Sequence changes in a designed minibinder against a PqqD family protein from unclassified Devosia

The binder covered a surface of the PqqD family protein that joined two kinds of ground. One part was an exposed strand, with greasy and aromatic side chains on and around it; the other was a mixed patch of small polar residues, aliphatic residues and acidic groups contributed by neighbouring strands, loops and helices. The target came from unclassified Devosia, and the sequence used may be a single domain of it. No binding was measured: the structures and the effects described here were all computed by a structure prediction model.

Target sequence: MAPQSLSDIPDVPTYRAIASDTVVSTSLGDGTALLDLRNNQYFSLADVGTIIWQSLQAPRTLDEIVDDVLAVYEVDRTDCIQDVDVLLSELMGADLVEISPPPHQ

Starting binder sequence: QFFKNFTRFQIPDNLKAETIQDLFRKLYKKVKGNPKDARRYEALLHKFIVVLENEDKNSPEYQEKLKEIEKELEDFLKEIQ

Predicted complex (target, then binder):
């Protein structure tokens, strides 16, 4: 069963999200445009979404993505976690990111 | 909530967009590791997205701009193979 959002996955940092390797991106105004090479859709992200998308070019936990955002924006961490979680859920729902399984055990 | 701007757009099915997407797919793997080729790739991707954002999909100008992008991508692919 594939997760539908990050809220369906434990908050424990044993899983990571990564941008799908079939998605290419470019700047668009103050944000980012995403083109999924598998279908006939493209997407736009606000300028904070650019930071999140850049973080996702390698496997990242939620906390690691939040750290990248807080390095640039001065916002409350709890608010940042909630907003990053919402955006990641939307990216997962659009099949733009993949979830890496946790390390073996 | 300050991250609200995530917007989905459709690319028309019955246009050269499928051919253009296939060319981008073929080029993507070939441009990795070469910064000059990667910059050219991104510039063409940006041009494609701008056309999708700004042109009336029913206009002759839209079709002509897509044909130009397709030609540039075909030339790019020939140059780097």
């Amino acid at each position: 069963m594939a997760p539908q959002s990050l809220s369906d996955i434990p908050d424990v940092p044993t899983y990571r999200a990564i941008a799908s390797d079939t998605v290419v991106s470019t700047s668009l105004g103050d944000g980012t445009a995403l083109l999924d090479l598998r279908n006939n859709q493209y997407f736009s992200l606000a300028d904070v979404g650019t930071i999140i998308w850049q973080s996702l070019q390698a496997p990242r936990t939620l906390d690691e993505i939040v750290d990248d955002v807080l390095a640039v924006y001065e916002v409350d961490r709890t608010d940042c976690i909630q907003d990053v979680d919402v955006l990641l859920s939307e990216l997962m729902g659009a099949d733009l990111v993949e979830i890496s399984p946790p390390p073996h055990q | 909530q300050f991250f609200k701007n995530f917007t989905r757009f459709q690319i028309p099915d019955n246009l050269k967009a499928e051919t253009i997407q296939d060319l981008f797919r073929k080029l993507y793997k070939k441009v990795k590791g070469n910064p000059k080729d990667a910059r050219r790739y991104e510039a063409l991707l940006h041009k494609f997205i701008v056309v999708l954002e700004n042109e009336d999909k029913n206009s002759p100008e839209y079709q002509e701009k897509l044909k130009e992008i397709e030609k540039e991508l075909e030339d790019f692919l020939k140059e780097i193979q």

In the starting design, the binder's first strand ran along target residues Asn40 to Ala46, pairing backbone to backbone, while binder Phe6 lay against Phe43, Leu45, Leu87, Glu90, Leu91 and Leu96. The binder's second helix covered Val24 to Leu28, Ala33, Leu35 and Tyr42. Its first helix reached Val24 and Leu37, and its N-terminal loop lay near Val48 and Asp83. Each variant below was compared with the parent, the best design up to that point.

The first variant carried p.Gln10Asn + p.Asp13Ser. In the parent, binder Gln10 lay against target Gln41, and Asp13 had no lasting contact with the target. The predicted effect of the pair on binding was neutral, and the parent was kept. Asn10 made only light contact with Asn40 and Gln41, as might be expected of a shorter side chain, and Ser13 touched nothing steadily. Binder Arg25 lost its packing on Leu37 and Glu42 its hydrogen bond to Thr26, without an evident net cost.

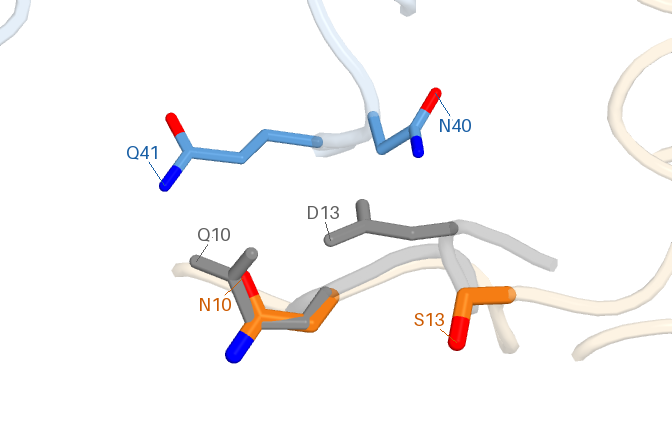
Close-up of p.Gln10Asn + p.Asp13Ser with target residues Asn40 and Gln41; the old side chain is gray, the new one orange and the target blue. Dashes in these pictures mark polar contacts in a single prediction; the discussion ignores those that don't recur across predictions.

The next variant combined p.Asp13Pro + p.Ile49Asn. Ile49, on the second helix, had packed against target Leu28, Ala33 and Tyr42; Asp13 was still without a steady partner. Of the two designs, the predicted better binder was the parent, by a wide margin. The model could not place the variant reliably, so its contacts could not be read. A polar amide probably suited this largely nonpolar pocket poorly, though the proline was not tested separately.

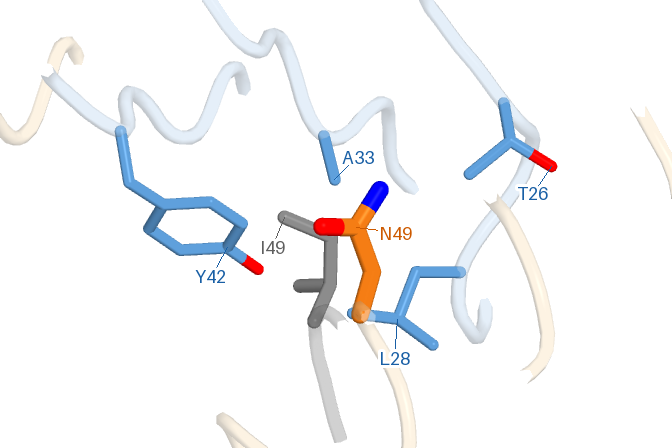
Close-up of p.Ile49Asn with target residues Thr26, Leu28, Ala33 and Tyr42.

Three changes followed together: p.Ile11Val + p.Lys32Arg + p.His46Arg. Ile11 had paired with the backbone of Asn40 and packed on Asn40, Gln41 and Tyr42. His46 had packed on Thr26 and hydrogen-bonded to the backbone of Ser27, while Lys32 had no steady contact. The variant was predicted to bind more loosely than the parent. Val11 kept the pairing but lost Tyr42, and Arg46 added a hydrogen bond to the Ser27 side chain. Contacts from Arg25 to Leu37, and from Ile49 and Glu53 to Leu28, disappeared. The smaller side chain at position 11 may have contributed, but the trio left the cause open.

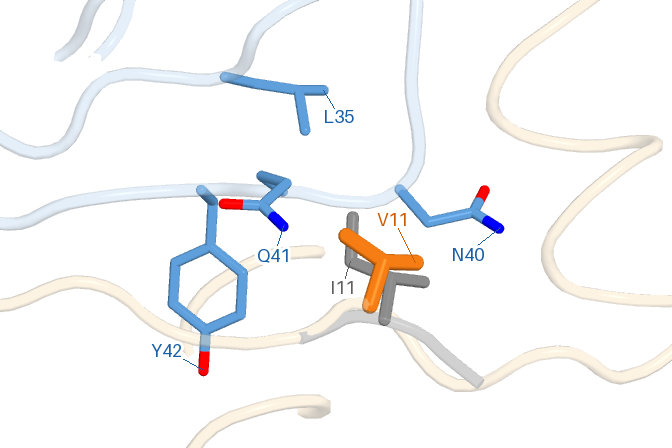
Close-up of p.Ile11Val with target residues Leu35, Asn40, Gln41 and Tyr42.

The fourth variant joined p.Phe2Leu + p.Phe6Tyr + p.Ile11Ala. Phe2 had packed on Val48, Val75 and Asp83, with its backbone hydrogen-bonded to Asp83; Phe6 and Ile11 had the contacts already described. Per the model, the combination probably impaired recognition of the target. Leu2 lost Val75 and the backbone hydrogen bond, Tyr6 lost Leu96, and Ala11 retained only Asn40. Arg8 also lost its hydrogen bond to Gln41. Reduced nonpolar contact was a plausible reason, shared among the three positions.

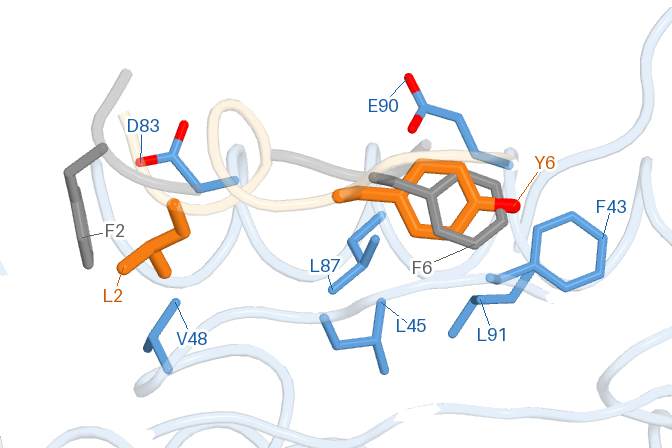
Close-up of p.Phe6Tyr and p.Phe2Leu with target residues Phe43, Leu45, Val48, Asp83, Leu87, Glu90 and Leu91.

A single change, p.Phe6Leu, then replaced the aromatic ring that had sat among Phe43, Leu45, Leu87, Glu90, Leu91 and Leu96. Its predicted effect on binding was neutral, and the parent stayed in place. Leu6 gave up Leu87 but held the other five contacts, while Asn5 lost both its backbone pairing and its packing with Ala46. Leucine's nonpolar character was probably enough to offset much of the lost ring.

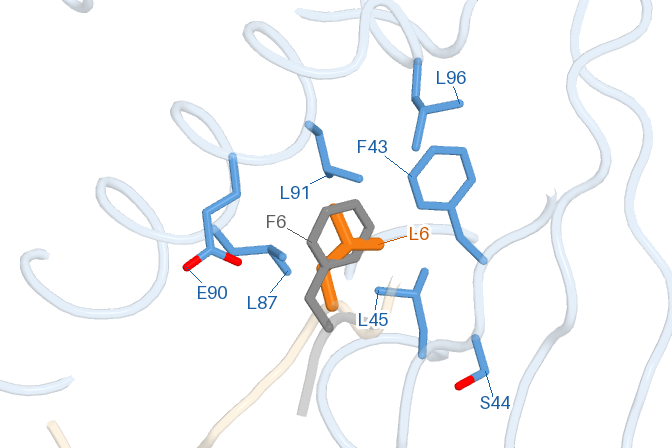
Close-up of p.Phe6Leu with target residues Phe43, Ser44, Leu45, Leu87, Glu90, Leu91 and Leu96.

On the second helix, p.Leu52Phe + p.Glu53Val altered two neighbours. Leu52 had packed on Tyr42; Glu53 had packed on Leu28 and Tyr42 and hydrogen-bonded to Tyr42. Between variant and parent, the parent was predicted to be much the better binder. No trustworthy placement of the variant emerged. A bulkier residue at 52 and the loss of a polar group at 53 were both possible causes, and the pair could not separate them.

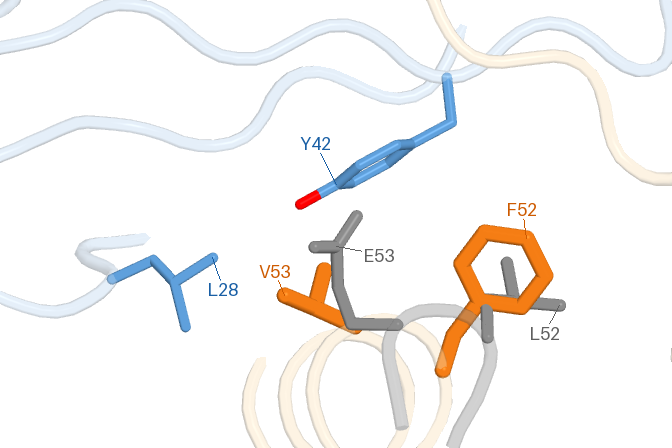
Close-up of p.Glu53Val and p.Leu52Phe with target residues Leu28 and Tyr42.

Position 52 was next changed alone, by p.Leu52Arg, again replacing the leucine that lay against Tyr42. The variant was predicted to bind far more loosely than the parent. Its position on the target was too uncertain to assign new contacts. The likely reason was the substitution of a long, charged side chain for a compact nonpolar one.

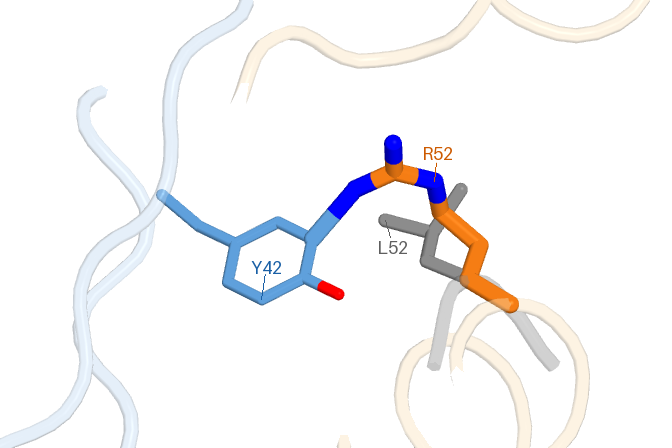
Close-up of p.Leu52Arg with target residue Tyr42.

The eighth variant carried p.Phe3Asn + p.Tyr28Trp. Phe3 had packed on Val48, Ile52, Asp83 and Val84, and Tyr28 on Val24 and Leu37. Per the model, the pair probably enhanced recognition of the target greatly, and this variant became the parent. Asn3 now packed on Ala46. Trp28 kept both earlier contacts and added a side-chain hydrogen bond to the backbone of Asp21. Lys4 gained a salt bridge with Asp83, whereas Asn5 lost its packing on Ala46. The new polar and charged contacts may explain the gain, but neither change could be credited alone.

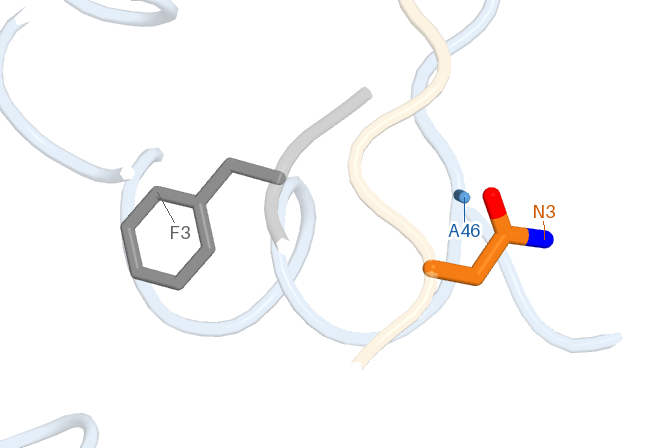
Close-up of p.Phe3Asn with target residue Ala46, the old binder laid onto the new pose.

With Asn3 and Trp28 in place, p.Ile11Val was tried by itself. Ile11 still paired with Asn40 and packed on Asn40, Gln41 and Tyr42. The predicted effect on binding was negative. Val11 preserved the pairing and its contacts with Asn40 and Gln41 but not Tyr42, consistent with its smaller side chain.

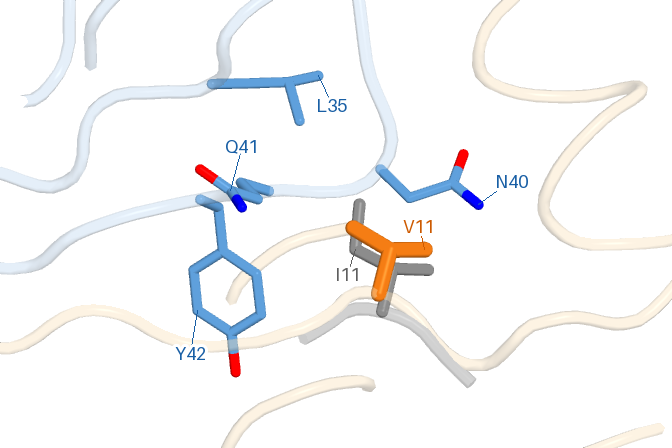
Close-up of p.Ile11Val with target residues Leu35, Asn40, Gln41 and Tyr42.

The same valine was then joined to a second change, p.Ile11Val + p.His46Arg; His46 had been in contact with Thr26 and Ser27. Of the two designs, the parent was the predicted better binder. Val11 this time kept Tyr42 and lost Gln41. Arg46 hydrogen-bonded to the Thr26 and Ser27 side chains as well as the Ser27 backbone, and Gln21 gained a hydrogen bond to the Asn39 backbone. Asn3 lost Ala46, while Ile49 and Glu53 lost Leu28. The added polar contacts evidently did not compensate, perhaps because nonpolar contact had shrunk.

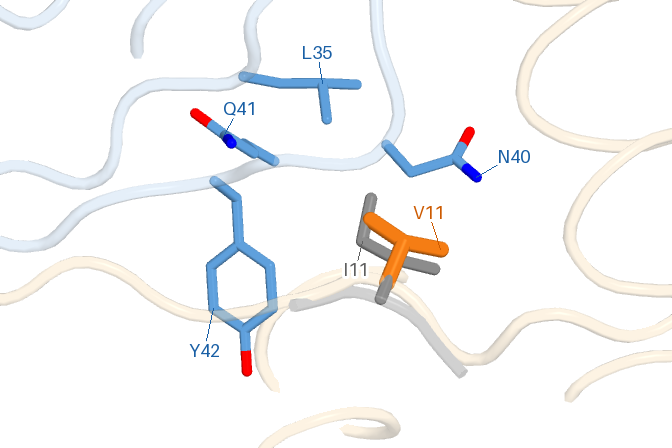
Close-up of p.Ile11Val, from the variant also carrying p.His46Arg, with target residues Leu35, Asn40, Gln41 and Tyr42.

Three positions changed in p.Asn3Tyr + p.Asn5His + p.Glu53Lys. Asn3 had packed on Ala46, Asn5 had paired with its backbone, and Glu53 had bonded to Tyr42 and packed on Leu28 and Tyr42. The variant was predicted to bind more loosely than the parent. Tyr3 moved to Val86, and His5 kept the pairing and packed on Ala46. Lys53 kept its packing but lost the hydrogen bond. Phe2 lost Val69 and Val75, and Lys4 its packing on Asp83. The bulkier Tyr3 may have disturbed the loop, although the individual effects remained unresolved.

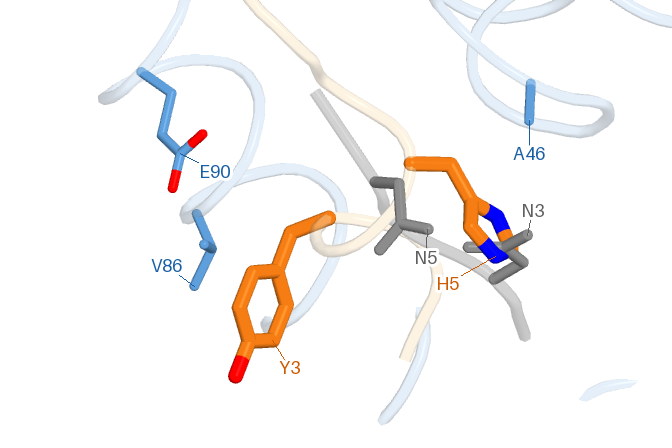
Close-up of p.Asn3Tyr and p.Asn5His with target residues Ala46, Val86 and Glu90, the old binder laid onto the new pose.

In the first helix, p.Phe24Ile replaced a ring that only grazed Leu37. Per the model, the change probably impaired recognition of the target. Ile24 packed on Leu35, so the contacts themselves did not explain the loss.

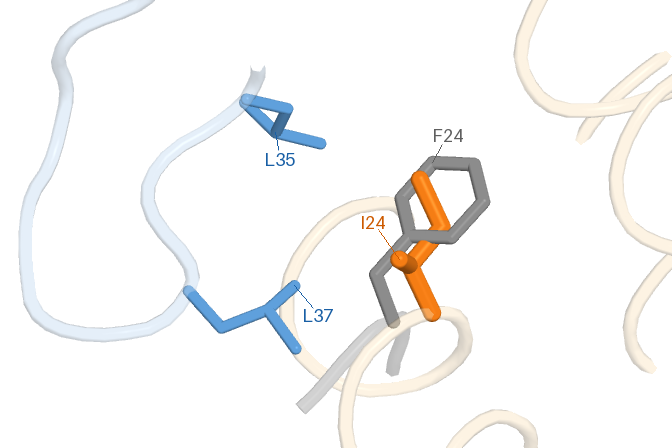
Close-up of p.Phe24Ile with target residues Leu35 and Leu37.

The thirteenth variant, p.Glu42Met, removed an acidic side chain that had packed on Thr26 and hydrogen-bonded to it. The predicted effect on binding was strongly negative. Met42 turned to Val24, Gln21 gained a hydrogen bond to the Asn39 backbone, and Ile49 gained packing on Thr26. Loss of the polar partner for Thr26 was the likely reason, since methionine cannot replace that hydrogen bond.

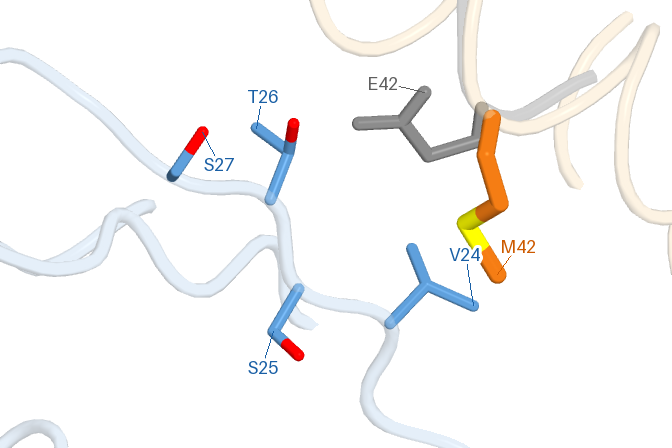
Close-up of p.Glu42Met with target residues Val24, Ser25, Thr26 and Ser27.

Next came p.Asn3Phe + p.Arg8Tyr + p.Gln21Ala. Asn3 had packed on Ala46; Arg8 had packed on Gln41 and Phe43 and hydrogen-bonded to Gln41; Gln21 had only brushed Asn39 and Asn40. Of the two designs, the parent was predicted to be the better binder by a large margin. Phe3 packed on Asp83, Tyr8 kept only Phe43, and Ala21 packed on Asn40. Arg25 gained a hydrogen bond to Asn40, but Ile11 lost Gln41 and Lys4 lost its packing and salt bridge with Asp83. The lost polar and charged contacts may have mattered, without identifying a single responsible change.

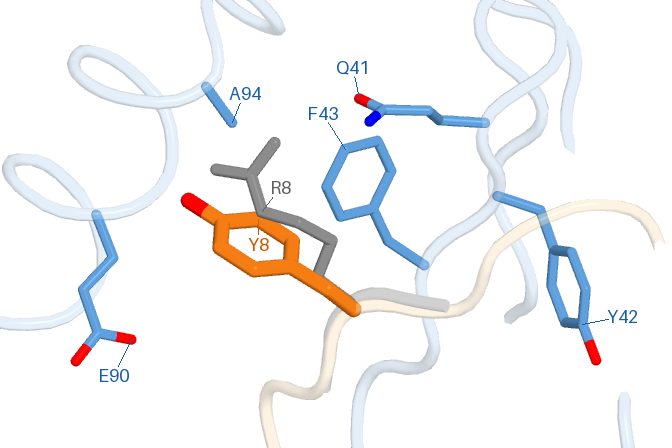
Close-up of p.Arg8Tyr with target residues Gln41, Tyr42, Phe43, Glu90 and Ala94.

At position 53, p.Glu53Phe exchanged the acid that had packed on Leu28 and Tyr42 and hydrogen-bonded to Tyr42. The variant was predicted to bind more tightly than the parent, and it replaced the parent. Phe53 packed on Leu28 alone. Asn5 gained Ala46, Phe9 gained Ser44, and Gln21 formed a hydrogen bond to Tyr42; Asn3 lost Ala46 and Lys4 lost its contacts with Asp83. These mixed exchanges did not clearly account for the improvement.

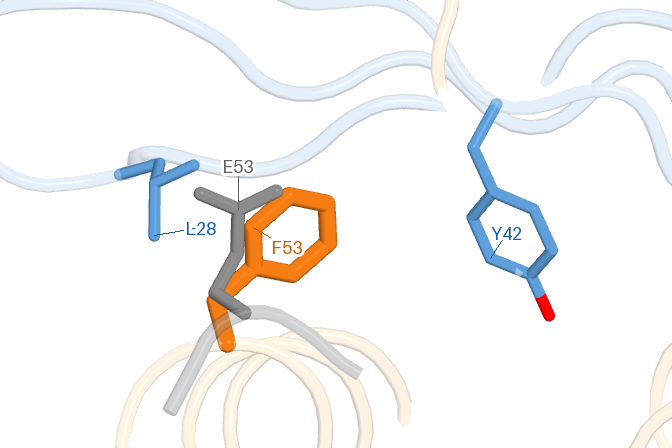
Close-up of p.Glu53Phe with target residues Leu28 and Tyr42.

From this parent, p.Gln1Ser + p.Gln21Met + p.Phe53His was built. Gln1 had lightly touched Asp83, Gln21 had packed on Asn40 and Tyr42 and hydrogen-bonded to Tyr42, and Phe53 had packed on Leu28. Per the model, the trio probably enhanced recognition of the target, and it was carried forward. Ser1 lightly touched Val75, Met21 packed on Leu35, and His53 packed on Leu28 and Tyr42 with a hydrogen bond to the latter. Phe2 gained Tyr73, Asn3 regained Ala46, and Lys4 regained its packing on Asp83; Asn5 lost Ala46, and Phe9 lost Phe43 and Ser44. A nonpolar Met21 beside Leu35 and a polar, aromatic His53 beside Tyr42 were plausible contributors, not separately tested.

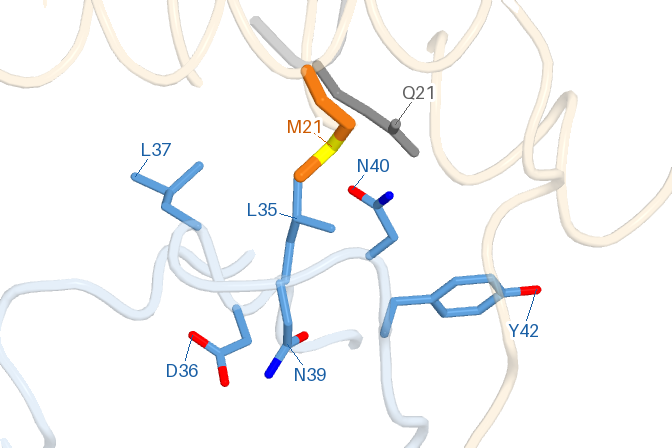
Close-up of p.Gln21Met with target residues Leu35, Asp36, Leu37, Asn39, Asn40 and Tyr42.

The following variant carried p.Phe2Asn + p.Arg8Gln + p.Lys32Arg. Phe2 had packed on Val48, Val69, Tyr73, Val75, Cys80 and Asp83, Arg8 had contacted Gln41 and Phe43, and Lys32 had formed a salt bridge with Asp21. The predicted effect on binding was neutral, so the parent was retained. Asn2 lost every steady contact, Gln8 kept the hydrogen bond to Gln41 and packing on Phe43, and Arg32 kept the salt bridge. Asn3 also lost Ala46, and Lys4 its contacts with Asp83. Why so many losses cost so little was not apparent from the contacts.

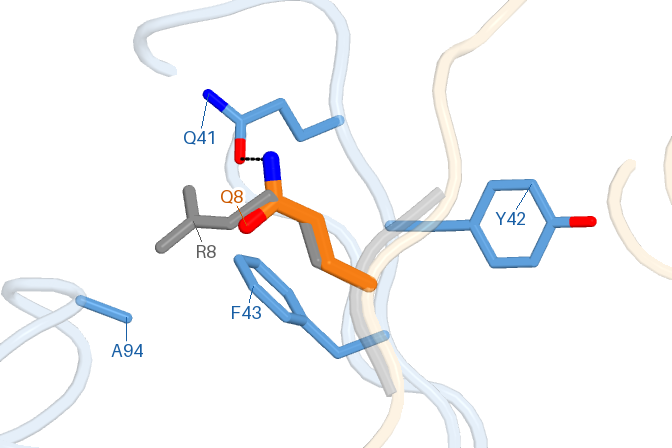
Close-up of p.Arg8Gln with target residues Gln41, Tyr42, Phe43 and Ala94.

The last variant paired p.Glu42Gln + p.His53Leu. Glu42 had packed on and hydrogen-bonded to Thr26, and His53 had packed on Leu28 and Tyr42 and hydrogen-bonded to Tyr42. Of the two designs, the parent was the predicted better binder. Gln42 bonded instead to the backbone of Ser25, and Leu53 kept its packing without the hydrogen bond. Phe9 gained Phe43, and Ile11 exchanged Gln41 for Leu35 and Tyr42. The loss of two polar contacts, to Thr26 and Tyr42, was a reasonable but shared explanation.

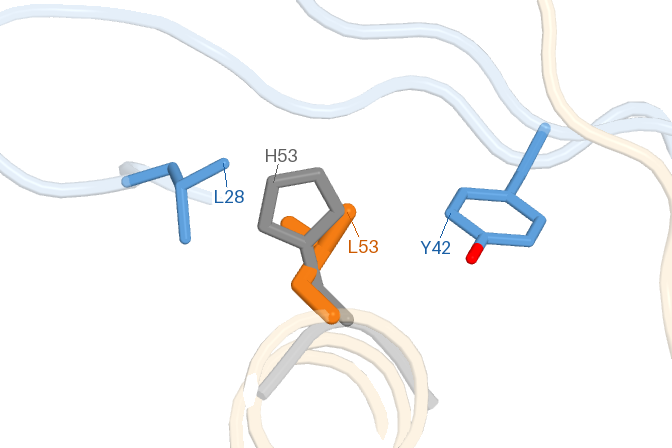
Close-up of p.His53Leu with target residues Leu28 and Tyr42.

The best design overall was therefore the variant that introduced Ser1, Met21 and His53 while retaining Asn3 and Trp28. It was predicted to bind far better than the starting design, with a confidently modelled interface.

Final binder sequence: SFNKNFTRFQIPDNLKAETIMDLFRKLWKKVKGNPKDARRYEALLHKFIVVLHNEDKNSPEYQEKLKEIEKELEDFLKEIQ

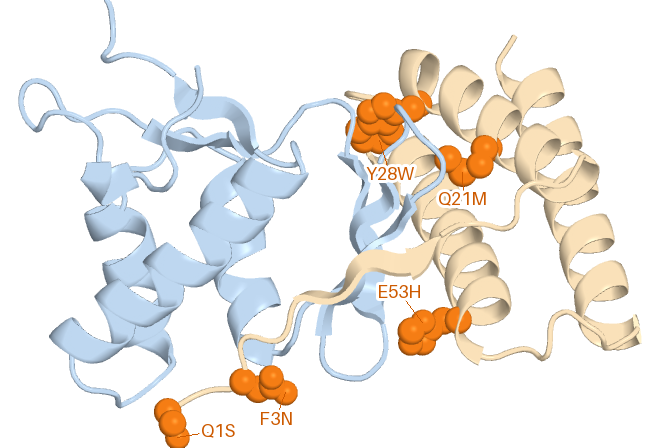
The whole final complex, with the target in pale blue, the binder in pale orange and the side chains that differ from the start as orange spheres.

Taken together, the predictions favored a binder strand paired with target residues Asn40 to Ala46 and a nonpolar side chain at binder position 6 facing Phe43, Leu45 and Leu91. Leucine sufficed there; tyrosine was seen only in a weaker trio. Isoleucine was favored at position 11, where even valine alone was costly. On the second helix, Leu52 was best left in place, arginine being clearly unfavorable, and Ile49 probably needed to remain nonpolar. Glu42 was favored opposite Thr26: methionine alone was very costly, and glutamine appeared in a weaker pair. Position 53 was less simple, since phenylalanine improved on glutamate and histidine belonged to a further improvement, while valine, lysine and leucine occurred only in losing combinations.

Trp28 near Asp21, Val24 and Leu37, and a small polar Asn3 near Ala46, were favored as a pair; larger aromatic residues at position 3 appeared only in losing trios. Met21 was supported within a successful trio, and Phe24 was worth keeping despite its slight contact with the target. Positions 2 and 8 seemed more tolerant, at least when asparagine and glutamine were introduced together with Arg32. The predictions thus advised against charge at position 52, loss of the acid at position 42 and trimming at position 11, and gave no assurance that extra hydrogen bonds, such as those of Arg46, would repay lost packing.